We begin with a 66-residue minibinder that lays three helices against a plasminogen-like protein from Mya arenaria.

The target: MASTWKYSCFIFIWFGLFDNSRAARKNRFHGNALPNELYSFDQSTLVAEIHTDTRIQCANQCRLRACTAFLWKYSTVSDDRCFSADYWQYSGTWARTKGGIACQRWDSQFPHGHSWNPYYIPDSSLTAAQNYCRDVSKTGYPWCYTVRGDVRWDTCNLYKCFFNDNNCRLYRAAGGHQENVEGLKYMVMT

The starting design: QSYTEEELAELIISLRDQIIEMLEEEGGEEAVEEYRKTVRSKMKKQGPDPLDVLEILRAILAEAKQ

This is the structural model for those sequences.
Amino acid sequence: MASTWKYSCFIFIWFGLFDNSRAARKNRFHGNALPNELYSFDQSTLVAEIHTDTRIQCANQCRLRACTAFLWKYSTVSDDRCFSADYWQYSGTWARTKGGIACQRWDSQFPHGHSWNPYYIPDSSLTAAQNYCRDVSKTGYPWCYTVRGDVRWDTCNLYKCFFNDNNCRLYRAAGGHQENVEGLKYMVMT
Amino acid sequence: QSYTEEELAELIISLRDQIIEMLEEEGGEEAVEEYRKTVRSKMKKQGPDPLDVLEILRAILAEAKQ
Repeated sequence: MASTWKYSCFIFIWFGLFDNSRAARKNRFHGNALPNELYSFDQSTLVAEIHTDTRIQCANQCRLRACTAFLWKYSTVSDDRCFSADYWQYSGTWARTKGGIACQRWDSQFPHGHSWNPYYIPDSSLTAAQNYCRDVSKTGYPWCYTVRGDVRWDTCNLYKCFFNDNNCRLYRAAGGHQENVEGLKYMVMT
Repeated sequence: QSYTEEELAELIISLRDQIIEMLEEEGGEEAVEEYRKTVRSKMKKQGPDPLDVLEILRAILAEAKQ
């Protein structure tokens, strides 16, 4: 009796032969395919976060799923470029929006007035929070008011830290743009 | 309807925790991430200030209980 593994393989090959459109698809990935552009992955399109031994294995896992982009961790990433799984607890020093605009200081009312107070932040005061990205709303992603009068606020160019020894994060879509981050490789299918 | 800053903060935090707990139980981390995306989207339209956030969370909670 053939193993169920071999039997399943034959079934998939057989169905593939009836669908000729599958054979024409190119499944290449391009790292930093958009030079000078920033990537931001939308967590709601997350398919999986796993460990693989190589980046090629990560790419292959993406090809086997409804996945068009992956984030590969090849070395330690600076603590100020990511936030923990408890989303609102970011206390790092990153101070730019995803569009590259500098953050307004939390203890300033110019150019944008606001009524946030230290109760919403992990810092001891608004002065101590400086102009760092914070999730003062405690509802998602670190953000800030901007120094531009015509741009009130925006989310920051940060990403969710990897847990455990995972190094391969798969997404249905690439999302927005994000700066290159030391220790990470962004790969997008074309 | 008049809140001290501390009362408003406690209310916002309480609503967030209630929403997240309910969504986590019903649809796990994926549902929570979709909620966070929804909140950010609504903040873009309505605003990022404490009273805007309160209104957003109340609307989300009301819809989730239907």

All the structures and outcomes we discuss are predicted by a model, and none is measured.

On the binder's first helix, Ala9 and Ile12 meet target Tyr120, while Ile13 and Arg16 meet target Lys138. The second helix runs from target Asp42 and Tyr87, past Thr139 and Tyr141, to Trp143 and Trp153. A binder loop then presents Pro48 and Asp49 to target Tyr145 and its neighbors, and the third helix rests against target Trp116. We compare each candidate with the parent sequence, meaning the best design so far.

## Candidate 1

We start with p.Arg16Leu/p.Pro50Ile, a large predicted loss. In the parent sequence, Arg16 hydrogen-bonds to the backbone of target Lys138, and Pro50 opens the third helix against target Trp116. Leucine's side chain cannot make that bond, and isoleucine lacks proline's constraining ring. Either could matter, but the model cannot place this binder reliably.

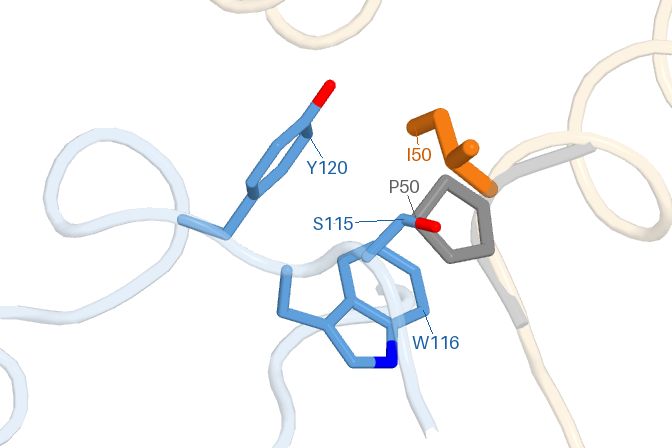
Here is p.Pro50Ile near target Ser115, Trp116 and Tyr120, with the old side chain gray, the new one orange and target residues blue. These views use one predicted model apiece and draw its polar contacts as dashes; the text goes by what most predictions agree on, which may be fewer bonds.

## Candidate 2

With p.Glu33Trp/p.Asp49Ala, computed binding goes down sharply. Tryptophan on the second helix still meets target Gln43 but gives up glutamate's hydrogen bond to Tyr87. In the loop, alanine loses the hydrogen bond to target Tyr145 and the salt bridge to Arg152, and merely grazes Trp116. Binder Lys44 also lets go of target Trp153 and Asp154. The missing polar links plausibly add up.

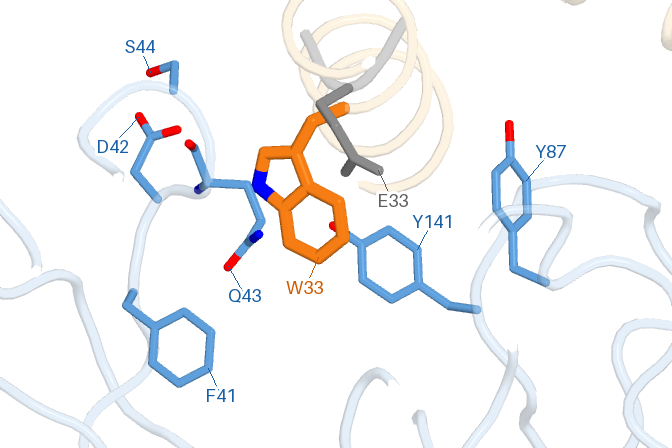
The change p.Glu33Trp appears beside target Gln43, Ser44 and Tyr87.

## Candidate 3

Next, p.Leu8Arg/p.Glu34Thr/p.Asp49Tyr comes out far behind in the prediction. Binder Leu8 and Glu34 only brush the target, whereas Asp49 pairs with target Arg152. Trading that charge for a bulky ring is the natural suspect, though we have no dependable structure to check.

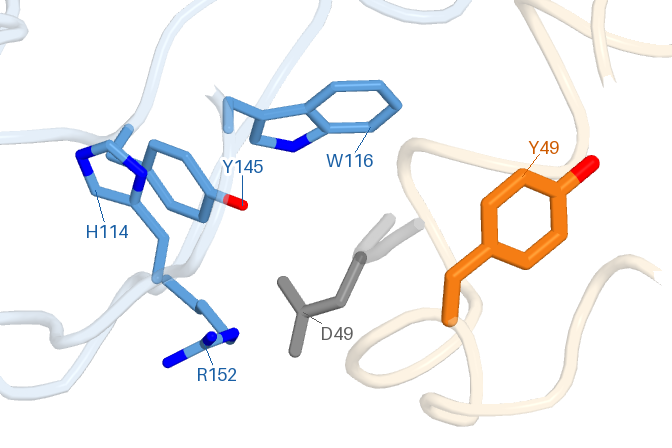
We see p.Asp49Tyr laid onto the parent sequence's pose, near target Tyr145 and Arg152.

## Candidate 4

The pair p.Ala9Asp/p.Arg40Tyr leaves computed binding about level. Aspartate keeps alanine's contacts with target Tyr119 and Tyr120 and hydrogen-bonds to Asn117 and Tyr120. On the second helix, tyrosine stays against target Tyr141, reaches Trp153 and Thr155, and hydrogen-bonds to Lys98. The interface looks richer, so contacts alone do not explain the tie.

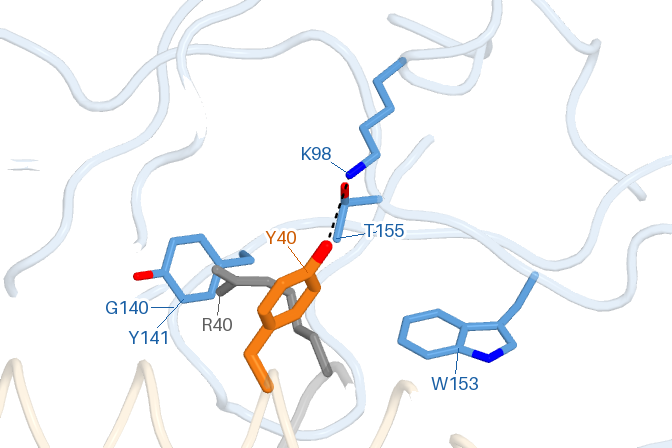
This view shows p.Arg40Tyr among target Lys98, Tyr141, Trp153 and Thr155.

## Candidate 5

For p.Glu34Pro/p.Arg40Ser, the prediction is essentially unchanged. Proline drops a faint contact with target Ser44, and serine, like the much longer arginine, lies against target Tyr141. Binder position 40 seems to need neither positive charge nor length.

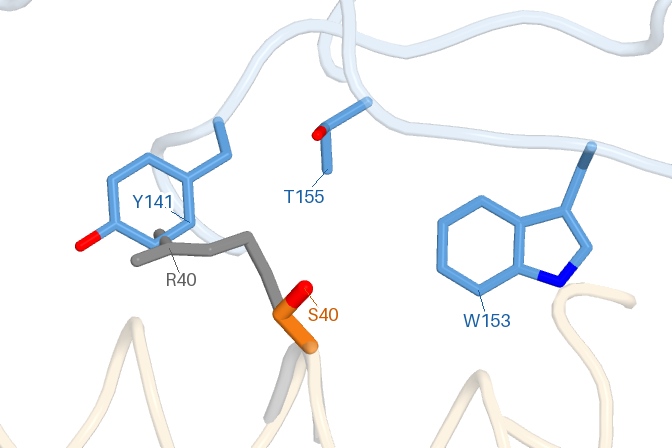
With the old binder laid onto the new pose, p.Arg40Ser faces target Tyr141, Trp153 and Thr155.

## Candidate 6

The combination p.Glu5Asp/p.Arg36Lys/p.Val53Glu is computed to be unfavorable. Binder position 5 stays peripheral, but lysine at 36 meets target Thr139 where arginine lay against Tyr87 and Gly140. Glutamate at 53 only skims target Trp116 and Ser137, perhaps because a charge suits that surface less than valine does. The whole binder shifts, making new backbone contacts while its Met43 leaves target Trp143.

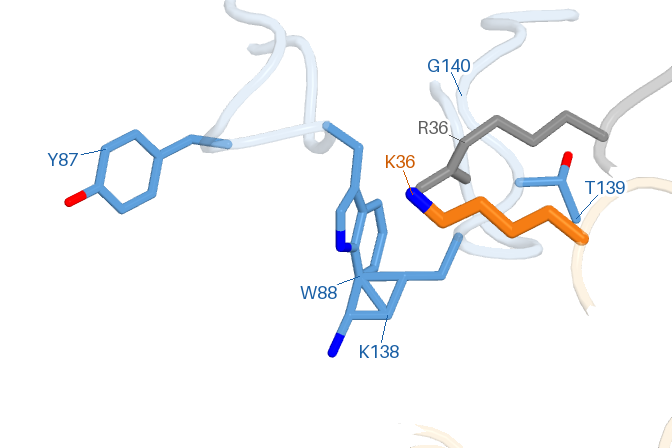
Target Tyr87, Thr139 and Gly140 surround p.Arg36Lys.

## Candidate 7

Now p.Arg16Gln/p.Lys37Met/p.Pro50Phe gives a large predicted loss. These changes shorten the side chain that reaches target Lys138, remove the charge that pairs with Asp42, and replace the proline beside Trp116. No trustworthy arrangement emerges. As in the first candidate, binder positions 16 and 50 change together, so we cannot separate them.

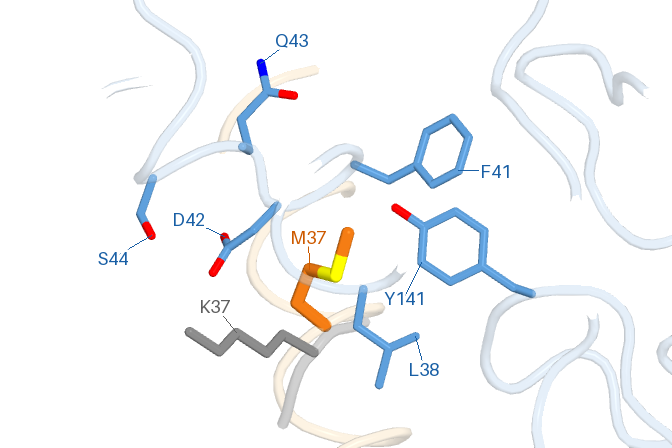
Here p.Lys37Met is drawn with target Asp42, Gln43 and Tyr141.

## Candidate 8

With p.Leu8Phe/p.Glu33Asp, the prediction is a draw. Phenylalanine, like leucine, hardly reaches target Tyr120. The shorter acid at 33 loses its hydrogen bond to target Tyr87 and its close fit against Gln43 and Ser44. That bond appears dispensable, which turns our suspicion in the second candidate toward the loop change or tryptophan's bulk.

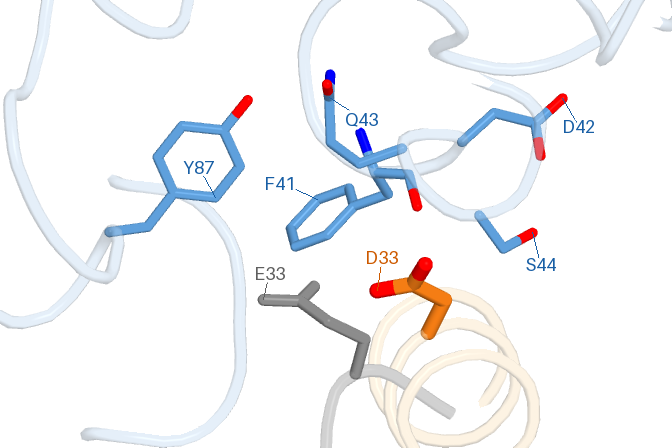
We see p.Glu33Asp alongside target Asp42, Gln43, Ser44 and Tyr87.

## Candidate 9

After p.Lys37Arg/p.Pro48Lys, computed binding goes down steeply. Arginine preserves the charge that faces target Asp42. Lysine, however, replaces a compact loop proline nestled against target Trp143, Tyr145 and Trp153, and would bring positive charge near Arg152. That seems the likelier problem, although the candidate's placement is too uncertain to tell.

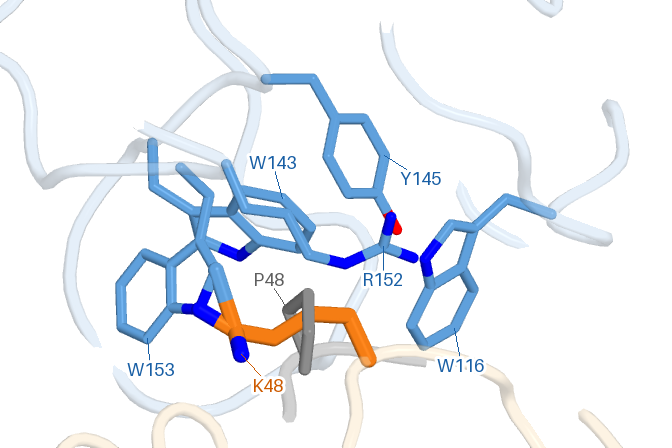
The change p.Pro48Lys is shown with target Trp143, Tyr145, Arg152 and Trp153.

## Candidate 10

The changes p.Glu29Asp/p.Leu57Phe are computed to be roughly neutral. Aspartate gives up a marginal contact with target Lys160, and phenylalanine takes over leucine's place against Thr139, suggesting room for a larger hydrophobic group on the third helix. Binder Lys44 loses its salt bridge to target Asp154 with no evident net cost.

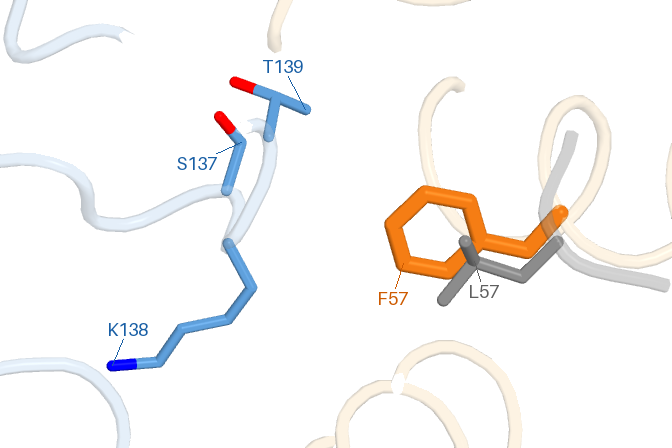
Target Ser137, Lys138 and Thr139 lie beside p.Leu57Phe.

## Candidate 11

On the first helix, p.Glu5Asp/p.Ile12Arg comes out well behind in the prediction, a large loss. Binder Glu5 sits at the fringe, while Ile12 offers a nonpolar surface to target Tyr120. A long, charged arginine may spoil that fit, but the model settles on no reliable complex.

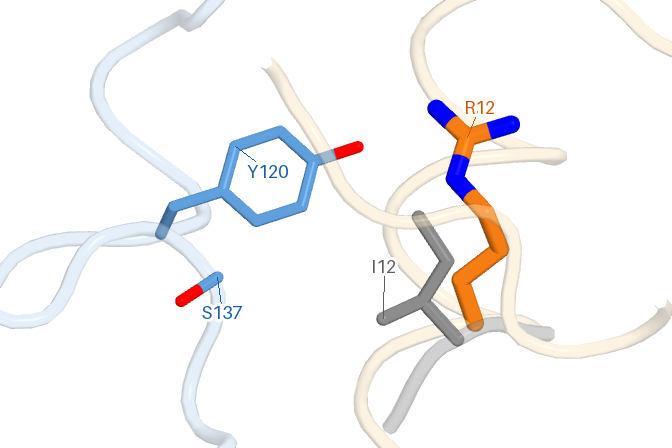
Laid onto the parent sequence's pose, p.Ile12Arg appears near target Tyr120 and Ser137.

## Candidate 12

The triple p.Arg16Thr/p.Lys44Glu/p.Pro48Lys is computed to be strongly unfavorable. Threonine is probably too short to reach the backbone of target Lys138, glutamate puts an acid where lysine paired with target Asp154, and lysine again enters the loop. Without a credible structure we cannot divide the blame, though both candidates carrying Lys48 fare badly.

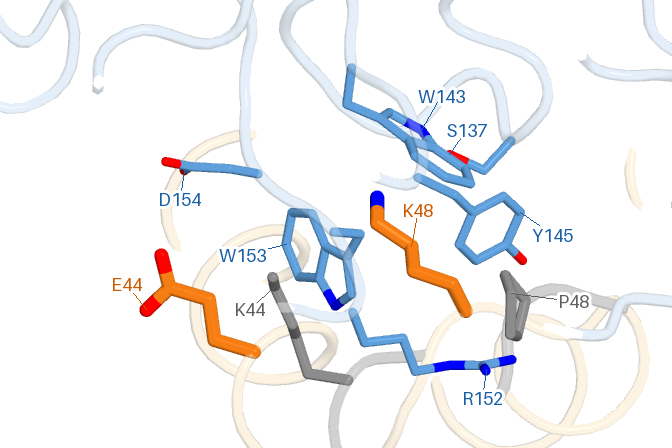
Here are p.Lys44Glu/p.Pro48Lys with target Tyr145, Arg152, Trp153 and Asp154.

## Candidate 13

Next, p.Arg16Met/p.Lys37Glu/p.Asp49Glu gives a predicted gain. Methionine gives up arginine's hydrogen bond but lies along target Ser137 and Lys138. Glutamate at 49 keeps the links to target Tyr145 and Arg152 and, being one carbon longer, also reaches His114 and the backbone of Ser115. Glutamate at 37 trades a salt bridge with target Asp42 for like charges side by side.

The loop's extra reach may outweigh that repulsion, but no change is tested alone. All three carry forward into the new parent sequence.

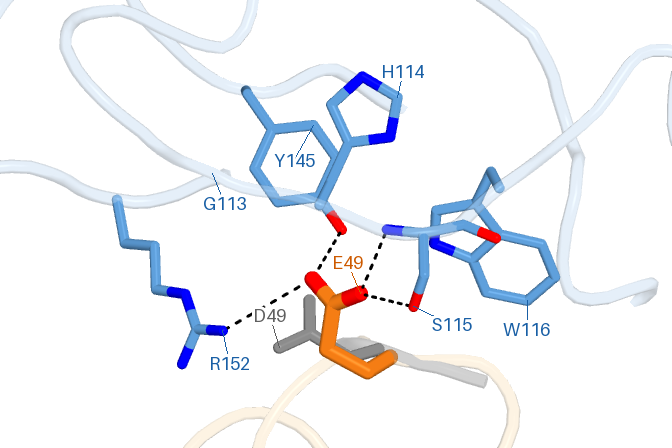
We see p.Asp49Glu with target His114, Ser115, Tyr145 and Arg152.

## Candidate 14

With p.Val39Ala/p.Pro48Asp, computed binding goes up. Alanine keeps valine's contact with target Thr139. Aspartate retains the backbone hydrogen bond to target Trp116 and, while losing proline's contact with Trp143, adds a hydrogen bond to Tyr145 and a salt bridge to Arg152. The binder shifts, bringing its Glu5 against target Tyr119 and its Ile12 against target Lys138.

A preference for negative charge near target Arg152 would fit both this result and the lysine candidates, though alanine may contribute. Both changes join the parent sequence.

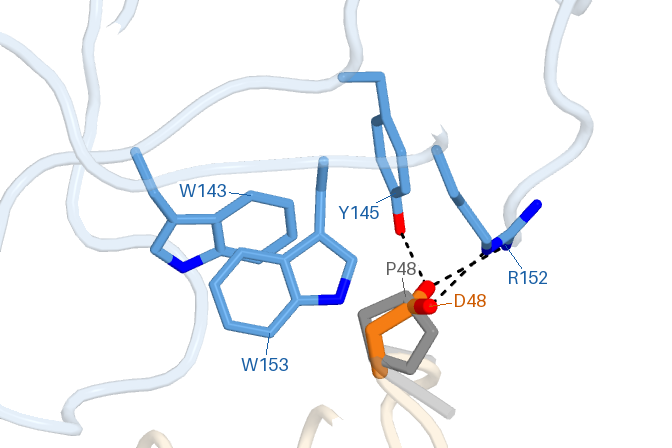
Target Trp143, Tyr145, Arg152 and Trp153 frame p.Pro48Asp.

## Candidate 15

The pair p.Ile12Val/p.Arg40Ile comes out about even in the prediction. Valine preserves the contacts with target Tyr120 and Lys138. Isoleucine covers target Tyr141, Trp153 and Thr155, as arginine does in the parent sequence. Nonpolar surface seems sufficient at both places, and neither change is kept.

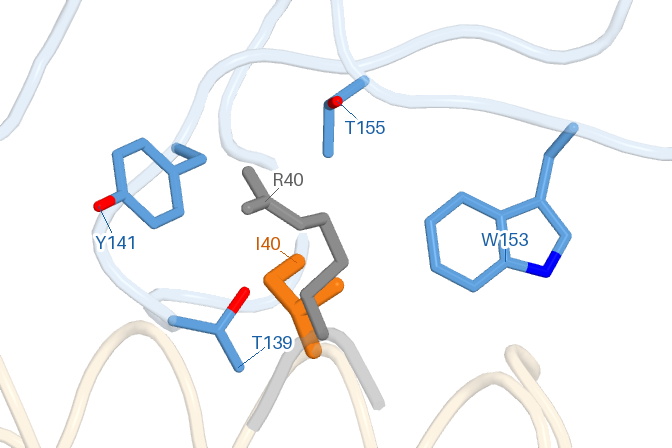
This view shows p.Arg40Ile against target Tyr141, Trp153 and Thr155.

## Candidate 16

For p.Ile13Lys/p.Ile20Val, computed binding holds roughly steady. On the first helix, position 13 moves from target Lys138 to Trp88, and valine meets target Tyr87 where isoleucine had no lasting contact. The rearrangement brings no clear advantage, so the parent sequence stands.

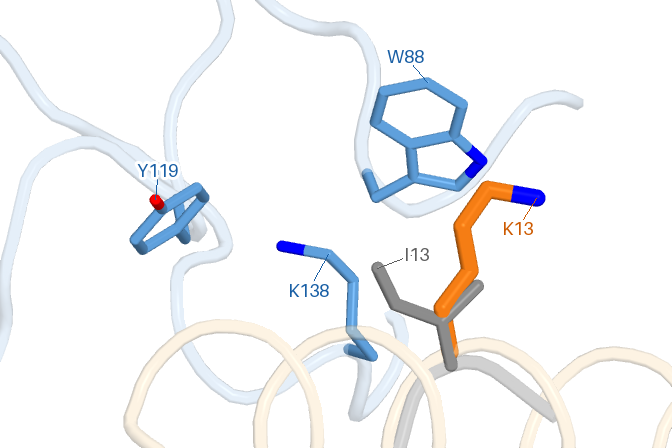
Here p.Ile13Lys sits among target Trp88, Tyr119 and Lys138.

## The resulting design

Candidate 14 is the best overall. It carries p.Arg16Met/p.Lys37Glu/p.Val39Ala/p.Pro48Asp/p.Asp49Glu, comes out ahead of the start in the prediction, and has a confidently modelled interface.

Its sequence: QSYTEEELAELIISLMDQIIEMLEEEGGEEAVEEYRETARSKMKKQGDEPLDVLEILRAILAEAKQ

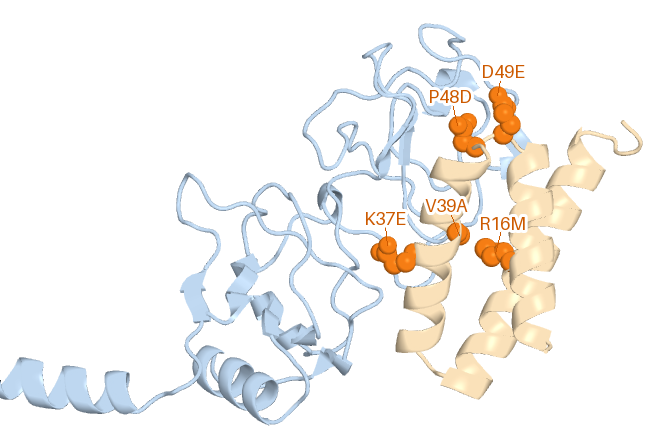
The whole final complex shows the target in pale blue and the binder in pale orange, with side chains that differ from the start as orange spheres.

So what does this target want? The predictions favor an acidic binder loop, with Asp48 and Glu49 both pairing with target Arg152 amid hydrogen bonds to Tyr145, Ser115 and Trp116. Around it, they favor keeping nonpolar side chains: binder Pro50 and Val53 against target Trp116, and binder Met43 against target Trp143 and Trp153, though that methionine is never varied.

On the first helix, they favor isoleucine or valine at 12 beside target Tyr120, and accommodate methionine at 16 along target Lys138. On the second, they favor retaining Arg36 against target Tyr87 and Gly140. Binder position 40 accepts very different side chains, and the starting salt bridges to target Asp42 and Asp154 appear expendable.

The predictions argue against lysine at binder position 48, removing the acid at 49, replacing Pro50 with a bulky residue, and putting arginine at 12 or glutamate at 53. Because every candidate combines changes, each of these preferences remains an inference.